# Substitutions in an antibody Fv modelled against a PaaI family thioesterase

The starting design was an antibody Fv that lay across several strands and adjoining loops of a PaaI family thioesterase from Pseudomonadota. All structures and binding outcomes here were predicted by computation, and none came from an assay.

Target: MTKAEKLAHINTLLPPCLQVLNTKVLDFDNEALTCELAFDVSEQFCHSVNVVQGGNVTVMLDAAMSHAAFVTADDIAGLPSLEIKVSFLEPTLAGPVKARGRVVKMGRSTAFLEGTLINGEGKVSARSTATAKVVRRERGVYAA

Starting design: VH: QVQLQESGPGLVKPSQTLSLTCSFSGFSESVSGMSAGWIRQPSGKGLEWLAYILEDDEKYYNPSLKSRLTISKDTSKNQVSLKITSVTAADTAVYFCARLRRFSFDYWGQGTLVTVSS VL: DIQMTQSTSSLSASVGDRVTITCRASQRVGTFLAWYQQKPGKAVKLLIYYPSKLESGVPSRFSGSGSGTDYTLTISSLQQEDFATYFCQQSFYSPWTFGQGTKLEIK

The predicted pose of the binder on its target:
Amino acid sequence: MTKAEKLAHINTLLPPCLQVLNTKVLDFDNEALTCELAFDVSEQFCHSVNVVQGGNVTVMLDAAMSHAAFVTADDIAGLPSLEIKVSFLEPTLAGPVKARGRVVKMGRSTAFLEGTLINGEGKVSARSTATAKVVRRERGVYAA
Amino acid sequence: QVQLQESGPGLVKPSQTLSLTCSFSGFSESVSGMSAGWIRQPSGKGLEWLAYILEDDEKYYNPSLKSRLTISKDTSKNQVSLKITSVTAADTAVYFCARLRRFSFDYWGQGTLVTVSS
Amino acid sequence: DIQMTQSTSSLSASVGDRVTITCRASQRVGTFLAWYQQKPGKAVKLLIYYPSKLESGVPSRFSGSGSGTDYTLTISSLQQEDFATYFCQQSFYSPWTFGQGTKLEIK
């Protein structure tokens, strides 16, 4: 399966919680263990005029971090989060947003992840780290 | 006045490294707080995106050229640079630098012509 | 790579006309779409970002619309200074790509 075919496949399988954020998986790198996502965030996710609520920022970072693991490994069936830490650096506004996730370390049962969010002004608006339990099966979430 | 100015060698021999710089002036912030990119236009052809660098120094490259490209910032000189290794005649173009905001290039330099010829 | 197709390479119009330039992406690029103006000997100028947002200092006769794959740039009343080549650009997928341009000529 080519990269383009894998991206198309993954984008047909996105869960409802990412569909409401107008999410697309844009790219992944199997050597760097990274995944890039885009979002188009509606004002309904804001807590004040046009500023996205921190919990919804966290959803986007979590999606990017978890997809870095799911896309670069074929046997991951789940990544229940143990801990997510987010540093909020700039406001994230409704509209276009991009995120990148990276697998820092993939252990047998524990994954260490990090994420970066880029807001609609092109500023890095948040950074995250996470630990997750790794649930494995012969066929992962996005296996063809 | 806000200005971006490309500077380059004009003429480069095949197999050499092409080095370009972009000087920023008149902006309220330094290049360390900016995102910027490089675009080229071969004679009679369309625009081709080469690379961009974010305010936090994250770098993105055109995948077809990634092995030959290096983008960087020099905050002491308020400059953004691009290097292209192992040049061929196909690298002959006008090279533009531009500031990146909102995933768009909102200010462009005038461009500098680089010719690759023996 | 995402191909950005401007189906009209050259367009003639008169001062005062309403002009529409179209751009189609080979795949969905959503809101990551910009329009630029290029004149000979001049720096490229951003007109529209996030398909419909007008860049500061750009005259209000310029507007953009579209989503998904189909986008338009509209000049509501063409002026003499609008003689130029117009490019769309997507910033959704790597590599970022430009349309081949539509040259607007004044009759």

Numbering is sequential along each chain; binder residues are marked VH or VL, and unmarked residues are the target's. VH formed salt bridges with Arg100, Glu121, Lys123 and Arg127, while aromatic VL side chains covered Leu26, Ala38, Pro96 and Lys98. Each variant was built on and compared with the reference, the best design up to that point.

## VH Met56, VL Met32 and VL Tyr91

This variant carried methionine in place of both VH Asp56 and VL Phe32, and tyrosine in place of VL Ser91. The CDR-H2 aspartate had touched Val124 and paired with Arg127, the CDR-L1 phenylalanine had covered Ala38, Pro96 and Lys98, and the CDR-L3 serine's backbone had hydrogen-bonded to Lys98. The modelled interaction became much weaker. No reliable pose emerged, perhaps owing to lost charge pairing or crowding near Lys98.

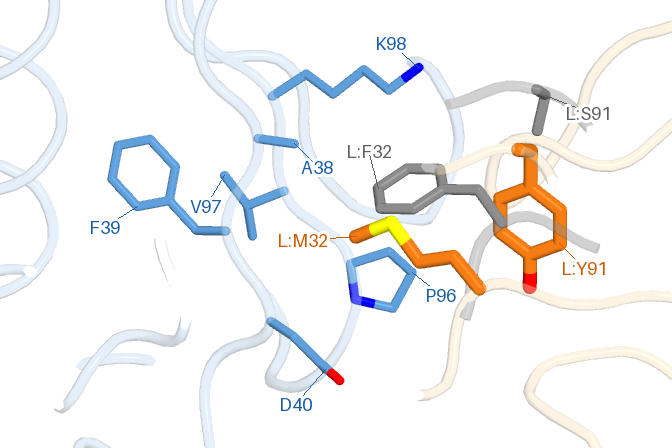
VL Met32 and VL Tyr91 near Ala38, Pro96 and Lys98, with old side chains gray, new ones orange and target residues blue. Dashes in these pictures mark polar contacts in a single prediction; some don't hold up in repeat predictions, and the text doesn't count them.

## VH Ser101 and VL Leu50

Serine stood in place of VH Arg101, a CDR-H3 salt-bridge partner of Glu121, and leucine in place of VL Tyr50, which had reached from CDR-L2 to touch Pro96 and hydrogen-bond to the Gly120 backbone. The pair was predicted to destabilize the complex greatly. Placement became uncertain, plausibly because neither new side chain could reproduce its predecessor's polar contact.

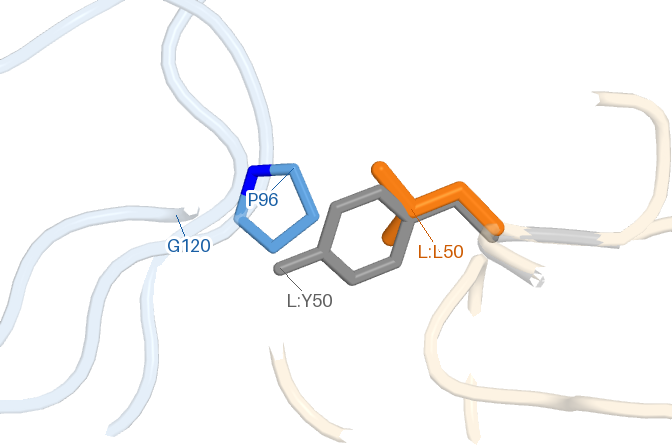
VL Leu50 near Pro96 and Gly120, overlaid on the reference pose.

## VH Phe60 and VL Phe93

Phenylalanine was put in place of VH Tyr60, which had hydrogen-bonded to Arg100, and VL Tyr93, which had rested against Leu26. The variant was far inferior by the score, with no dependable pose. Only hydroxyl groups had been removed, suggesting that at least one mattered.

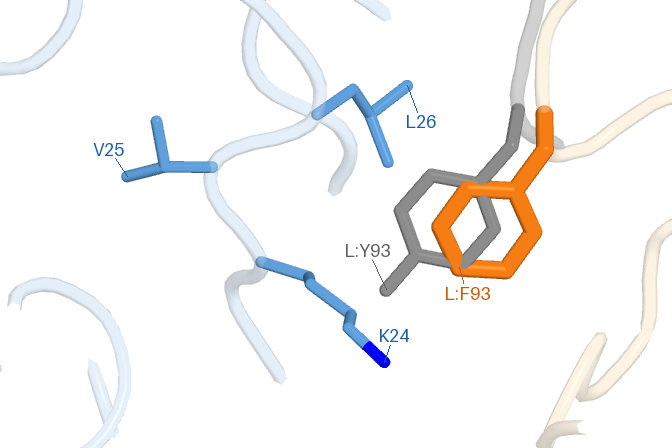
VL Phe93 beside Lys24, Val25 and Leu26.

## VH Trp55 and VL Ala92

Tryptophan went in place of VH Glu55, and alanine in place of VL Phe92. The glutamate had engaged Lys123 and the Val124 backbone; the phenylalanine had lain against Lys24, Leu26 and Ala38. By the model, binding was much less likely. New contacts could not be assigned, but losing either the charge pair or the aromatic cover could have been responsible.

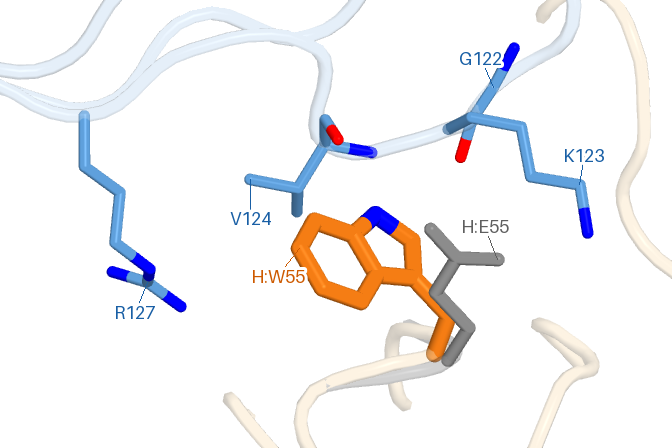
VH Trp55 near Lys123, Val124 and Arg127, overlaid on the reference pose.

## VH Ala103 and VL Tyr32

Alanine in place of VH Phe103, which had contacted Lys98 and Ile118 from CDR-H3, accompanied tyrosine in place of VL Phe32, over Ala38, Pro96 and Lys98. The modelled interaction weakened sharply. The Fv found no convincing position; alanine may have left a cavity, although the two effects were not separated.

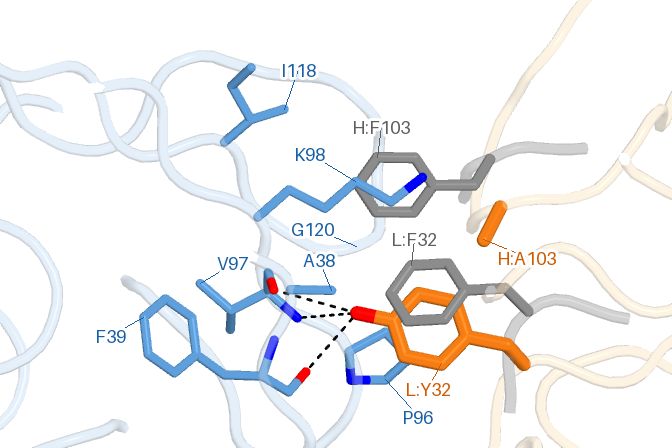
VL Tyr32 and VH Ala103 around Pro96, Lys98 and Ile118.

## VH Phe60, VL Lys50 and VL Trp92

The substitutions were phenylalanine in place of VH Tyr60, lysine in place of VL Tyr50 and tryptophan in place of VL Phe92. The old rings had met Arg100, Pro96 and the Leu26 patch, respectively. A large destabilization was predicted. Without a trustworthy pose, the missing hydroxyl, added charge and bulkier ring all remained possible causes.

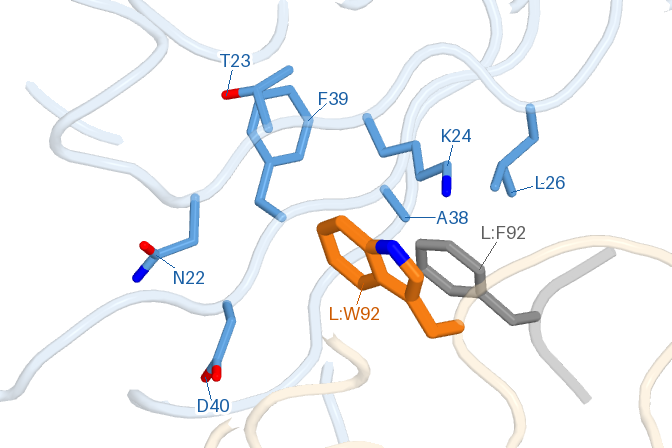
VL Trp92 near Lys24, Leu26 and Ala38.

## VH Ile100 and VH His102

CDR-H3 received isoleucine in place of VH Leu100, which had lacked any persistent target contact, and histidine in place of VH Arg102, which had formed a salt bridge with Glu121. Far superior by the score, this variant became the reference.

The isoleucine only grazed Gly120 and Glu121, while the histidine made a backbone-to-backbone hydrogen bond with Gly120. VH Ser35 gained hydrogen bonds to the Glu121 and Gly122 backbones, and VH Glu55 lost its Lys123 salt bridge but gained a backbone bond to Gly122. A better fit along this loop's main chain may have outweighed the lost charge pairs.

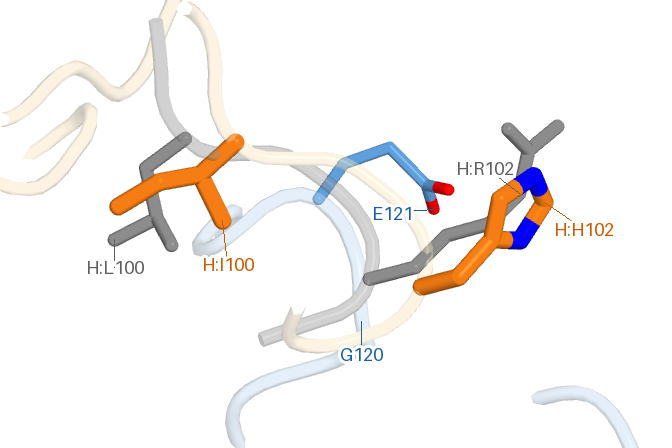
VH Ile100 and VH His102 beside Gly120 and Glu121.

## VH Trp60 and VL Trp50

Tryptophan was introduced in place of VH Tyr60, now hydrogen-bonded to Glu36 and Arg100, and VL Tyr50, which lay on Pro96. The model judged binding much less likely and left the pose unresolved. The larger rings may not have fitted, and neither retained a hydroxyl.

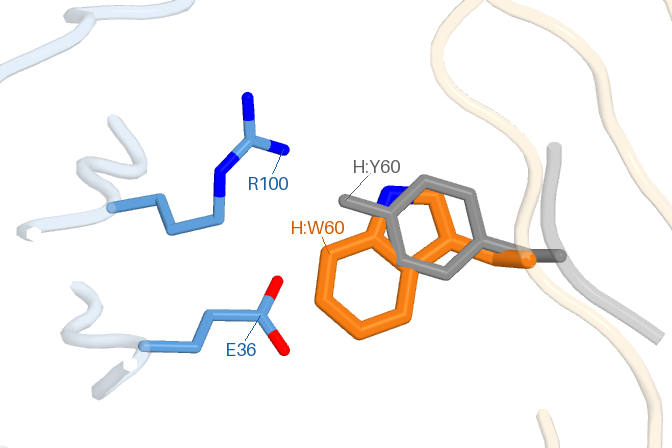
VH Trp60 near Glu36 and Arg100.

## VH Pro35 and VH Pro103

This variant had proline in place of both VH Ser35 and VH Phe103. The serine had bonded to Glu121 and Gly122; the phenylalanine had spanned Pro96 to Lys98, Asn119 and Gly120, with a backbone bond to Gly120. The substitutions were predicted to destabilize the complex severely. No pose was credible, possibly because proline restricts the backbone and lacks an amide hydrogen to donate.

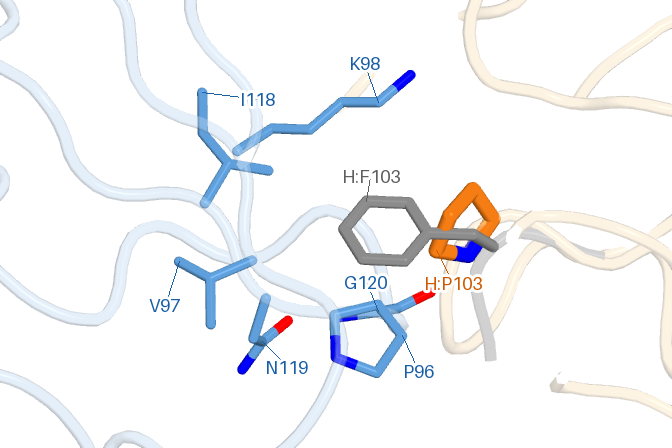
VH Pro103 near Lys98, Ile118 and Gly120, overlaid on the reference pose.

## VH Ala35 and VL Thr94

Alanine in place of VH Ser35, the CDR-H1 partner of the Glu121 and Gly122 backbones, came with threonine in place of VL Ser94, which had no consistent contact. The modelled interaction grew stronger, and both were carried forward.

The alanine and VH Leu54 now nestled against Gly122, while the threonine made no lasting contact. A small nonpolar group may have suited this glycine's exposed surface, though the contacts did not clearly explain the gain.

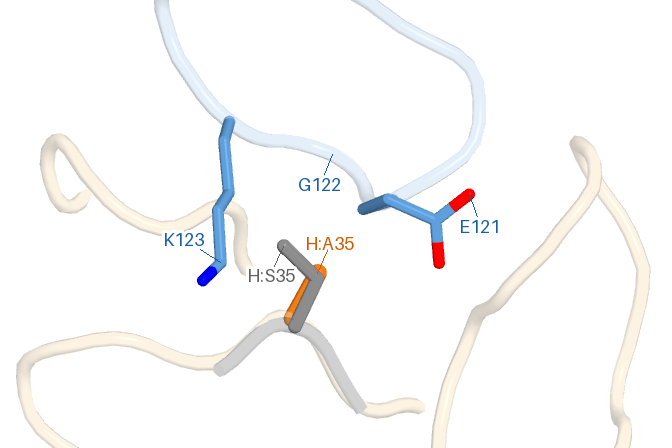
VH Ala35 beside Glu121, Gly122 and Lys123.

## VH Arg33, VL Tyr32 and VL Ser95

Arginine stood in place of VH Gly33, tyrosine in place of VL Phe32, and serine in place of VL Pro95. The glycine had brushed Lys123, the phenylalanine had covered Ala38, Pro96 and Lys98, and the proline had no regular target partner. Together they were predicted to stabilize the complex, giving a new reference.

The arginine formed a salt bridge with Glu90, despite lying near the positive Lys123. The tyrosine stayed on Pro96 and Lys98 and added hydrogen bonds to the Phe39 and Val97 backbones, while the serine remained unengaged. Either new polar attachment could have helped. Tyrosine's acceptance here suggested that VH Ala103 had caused the earlier loss, although the backgrounds differed.

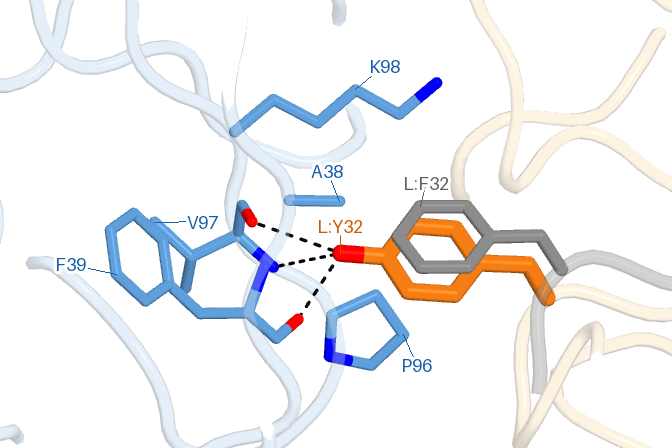
VL Tyr32 among Phe39, Pro96, Val97 and Lys98.

## VH Leu103 and VL Phe50

Leucine went in place of VH Phe103, which bridged Pro96 to Lys98 and Ile118 to Gly120, and phenylalanine in place of VL Tyr50, on Pro96. By the score, the result was greatly inferior. It could not be positioned reliably; leucine may have lacked the necessary flat surface, or the tyrosine hydroxyl had a role the contacts did not reveal.

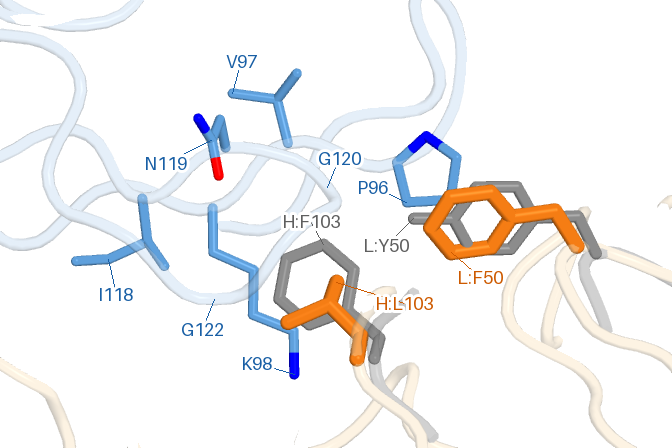
VH Leu103 and VL Phe50 around Pro96, Lys98, Ile118 and Gly120.

## VH Tyr54 and VH Arg102

Tyrosine in place of VH Leu54, which touched Ile118, was combined with arginine in place of VH His102, whose backbone bonded to Gly120. The modelled interaction was essentially unchanged, and the reference was retained.

The tyrosine reached both Ile118 and Gly122, and the arginine preserved the backbone bond. Histidine therefore seemed dispensable here, hinting that VH Ile100 had contributed to the earlier gain, perhaps by shaping CDR-H3.

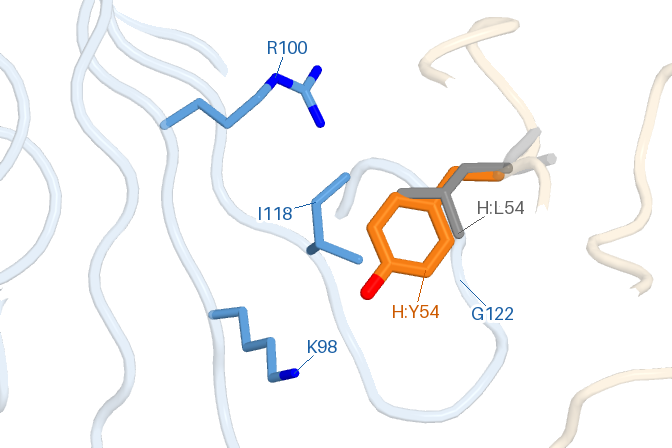
VH Tyr54 near Lys98, Arg100, Ile118 and Gly122.

## VH Trp56 and VH Arg100

Tryptophan was set in place of VH Asp56, which now paired with Arg100 and touched Val124, and arginine in place of VH Ile100, at the edge of Gly120 and Glu121. Binding became far less likely by the model. The geometry was indeterminate, but a lost salt bridge and added bulk were plausible reasons.

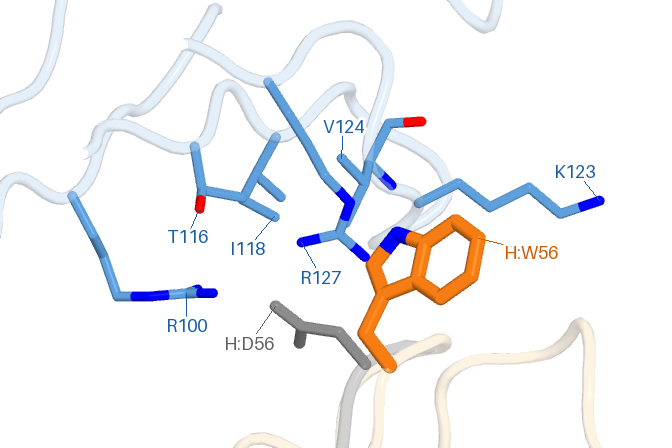
VH Trp56 near the target's Arg100, Val124 and Arg127, overlaid on the reference pose.

## The resulting design and the target's preferences

The best design carried VH Arg33, VH Ala35, VH Ile100, VH His102, VL Tyr32, VL Thr94 and VL Ser95. It was far superior to the start by the score, with a confidently predicted interface.

Final design: VH: QVQLQESGPGLVKPSQTLSLTCSFSGFSESVSRMAAGWIRQPSGKGLEWLAYILEDDEKYYNPSLKSRLTISKDTSKNQVSLKITSVTAADTAVYFCARIRHFSFDYWGQGTLVTVSS VL: DIQMTQSTSSLSASVGDRVTITCRASQRVGTYLAWYQQKPGKAVKLLIYYPSKLESGVPSRFSGSGSGTDYTLTISSLQQEDFATYFCQQSFYTSWTFGQGTKLEIK

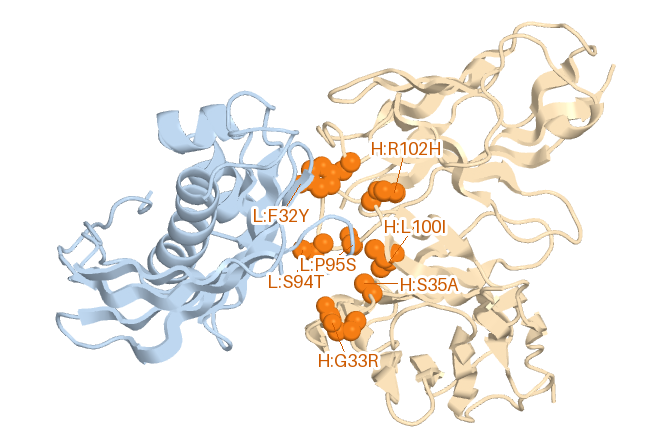
The final complex, with the target pale blue, the binder pale orange and side chains differing from the start as orange spheres.

The predictions favored an aromatic centre: VH Phe103, VL Tyr32 and VL Tyr50 around Pro96 and Lys98, with VL Phe92 and VL Tyr93 over Lys24 and Leu26. Along Gly120 to Gly122, they favored backbone pairing, a small residue at VH 35 and isoleucine at VH 100, while VH 54 and VH 102 tolerated a joint change. Polar partners completed the site: VH Asp56 and VH Glu58 for Arg100, VH Glu29 for Lys123, VH Arg101 for Glu121, VH Arg33 for Glu90, and VH Tyr60 for Glu36.

They disfavored variants that shrank the central rings, removed tyrosine hydroxyls, introduced tryptophan or proline at contact positions, or gave up the charges at VH 55, VH 56 or VH 101. Because substitutions always came in groups, these cautions applied more firmly to the combinations than to any single residue.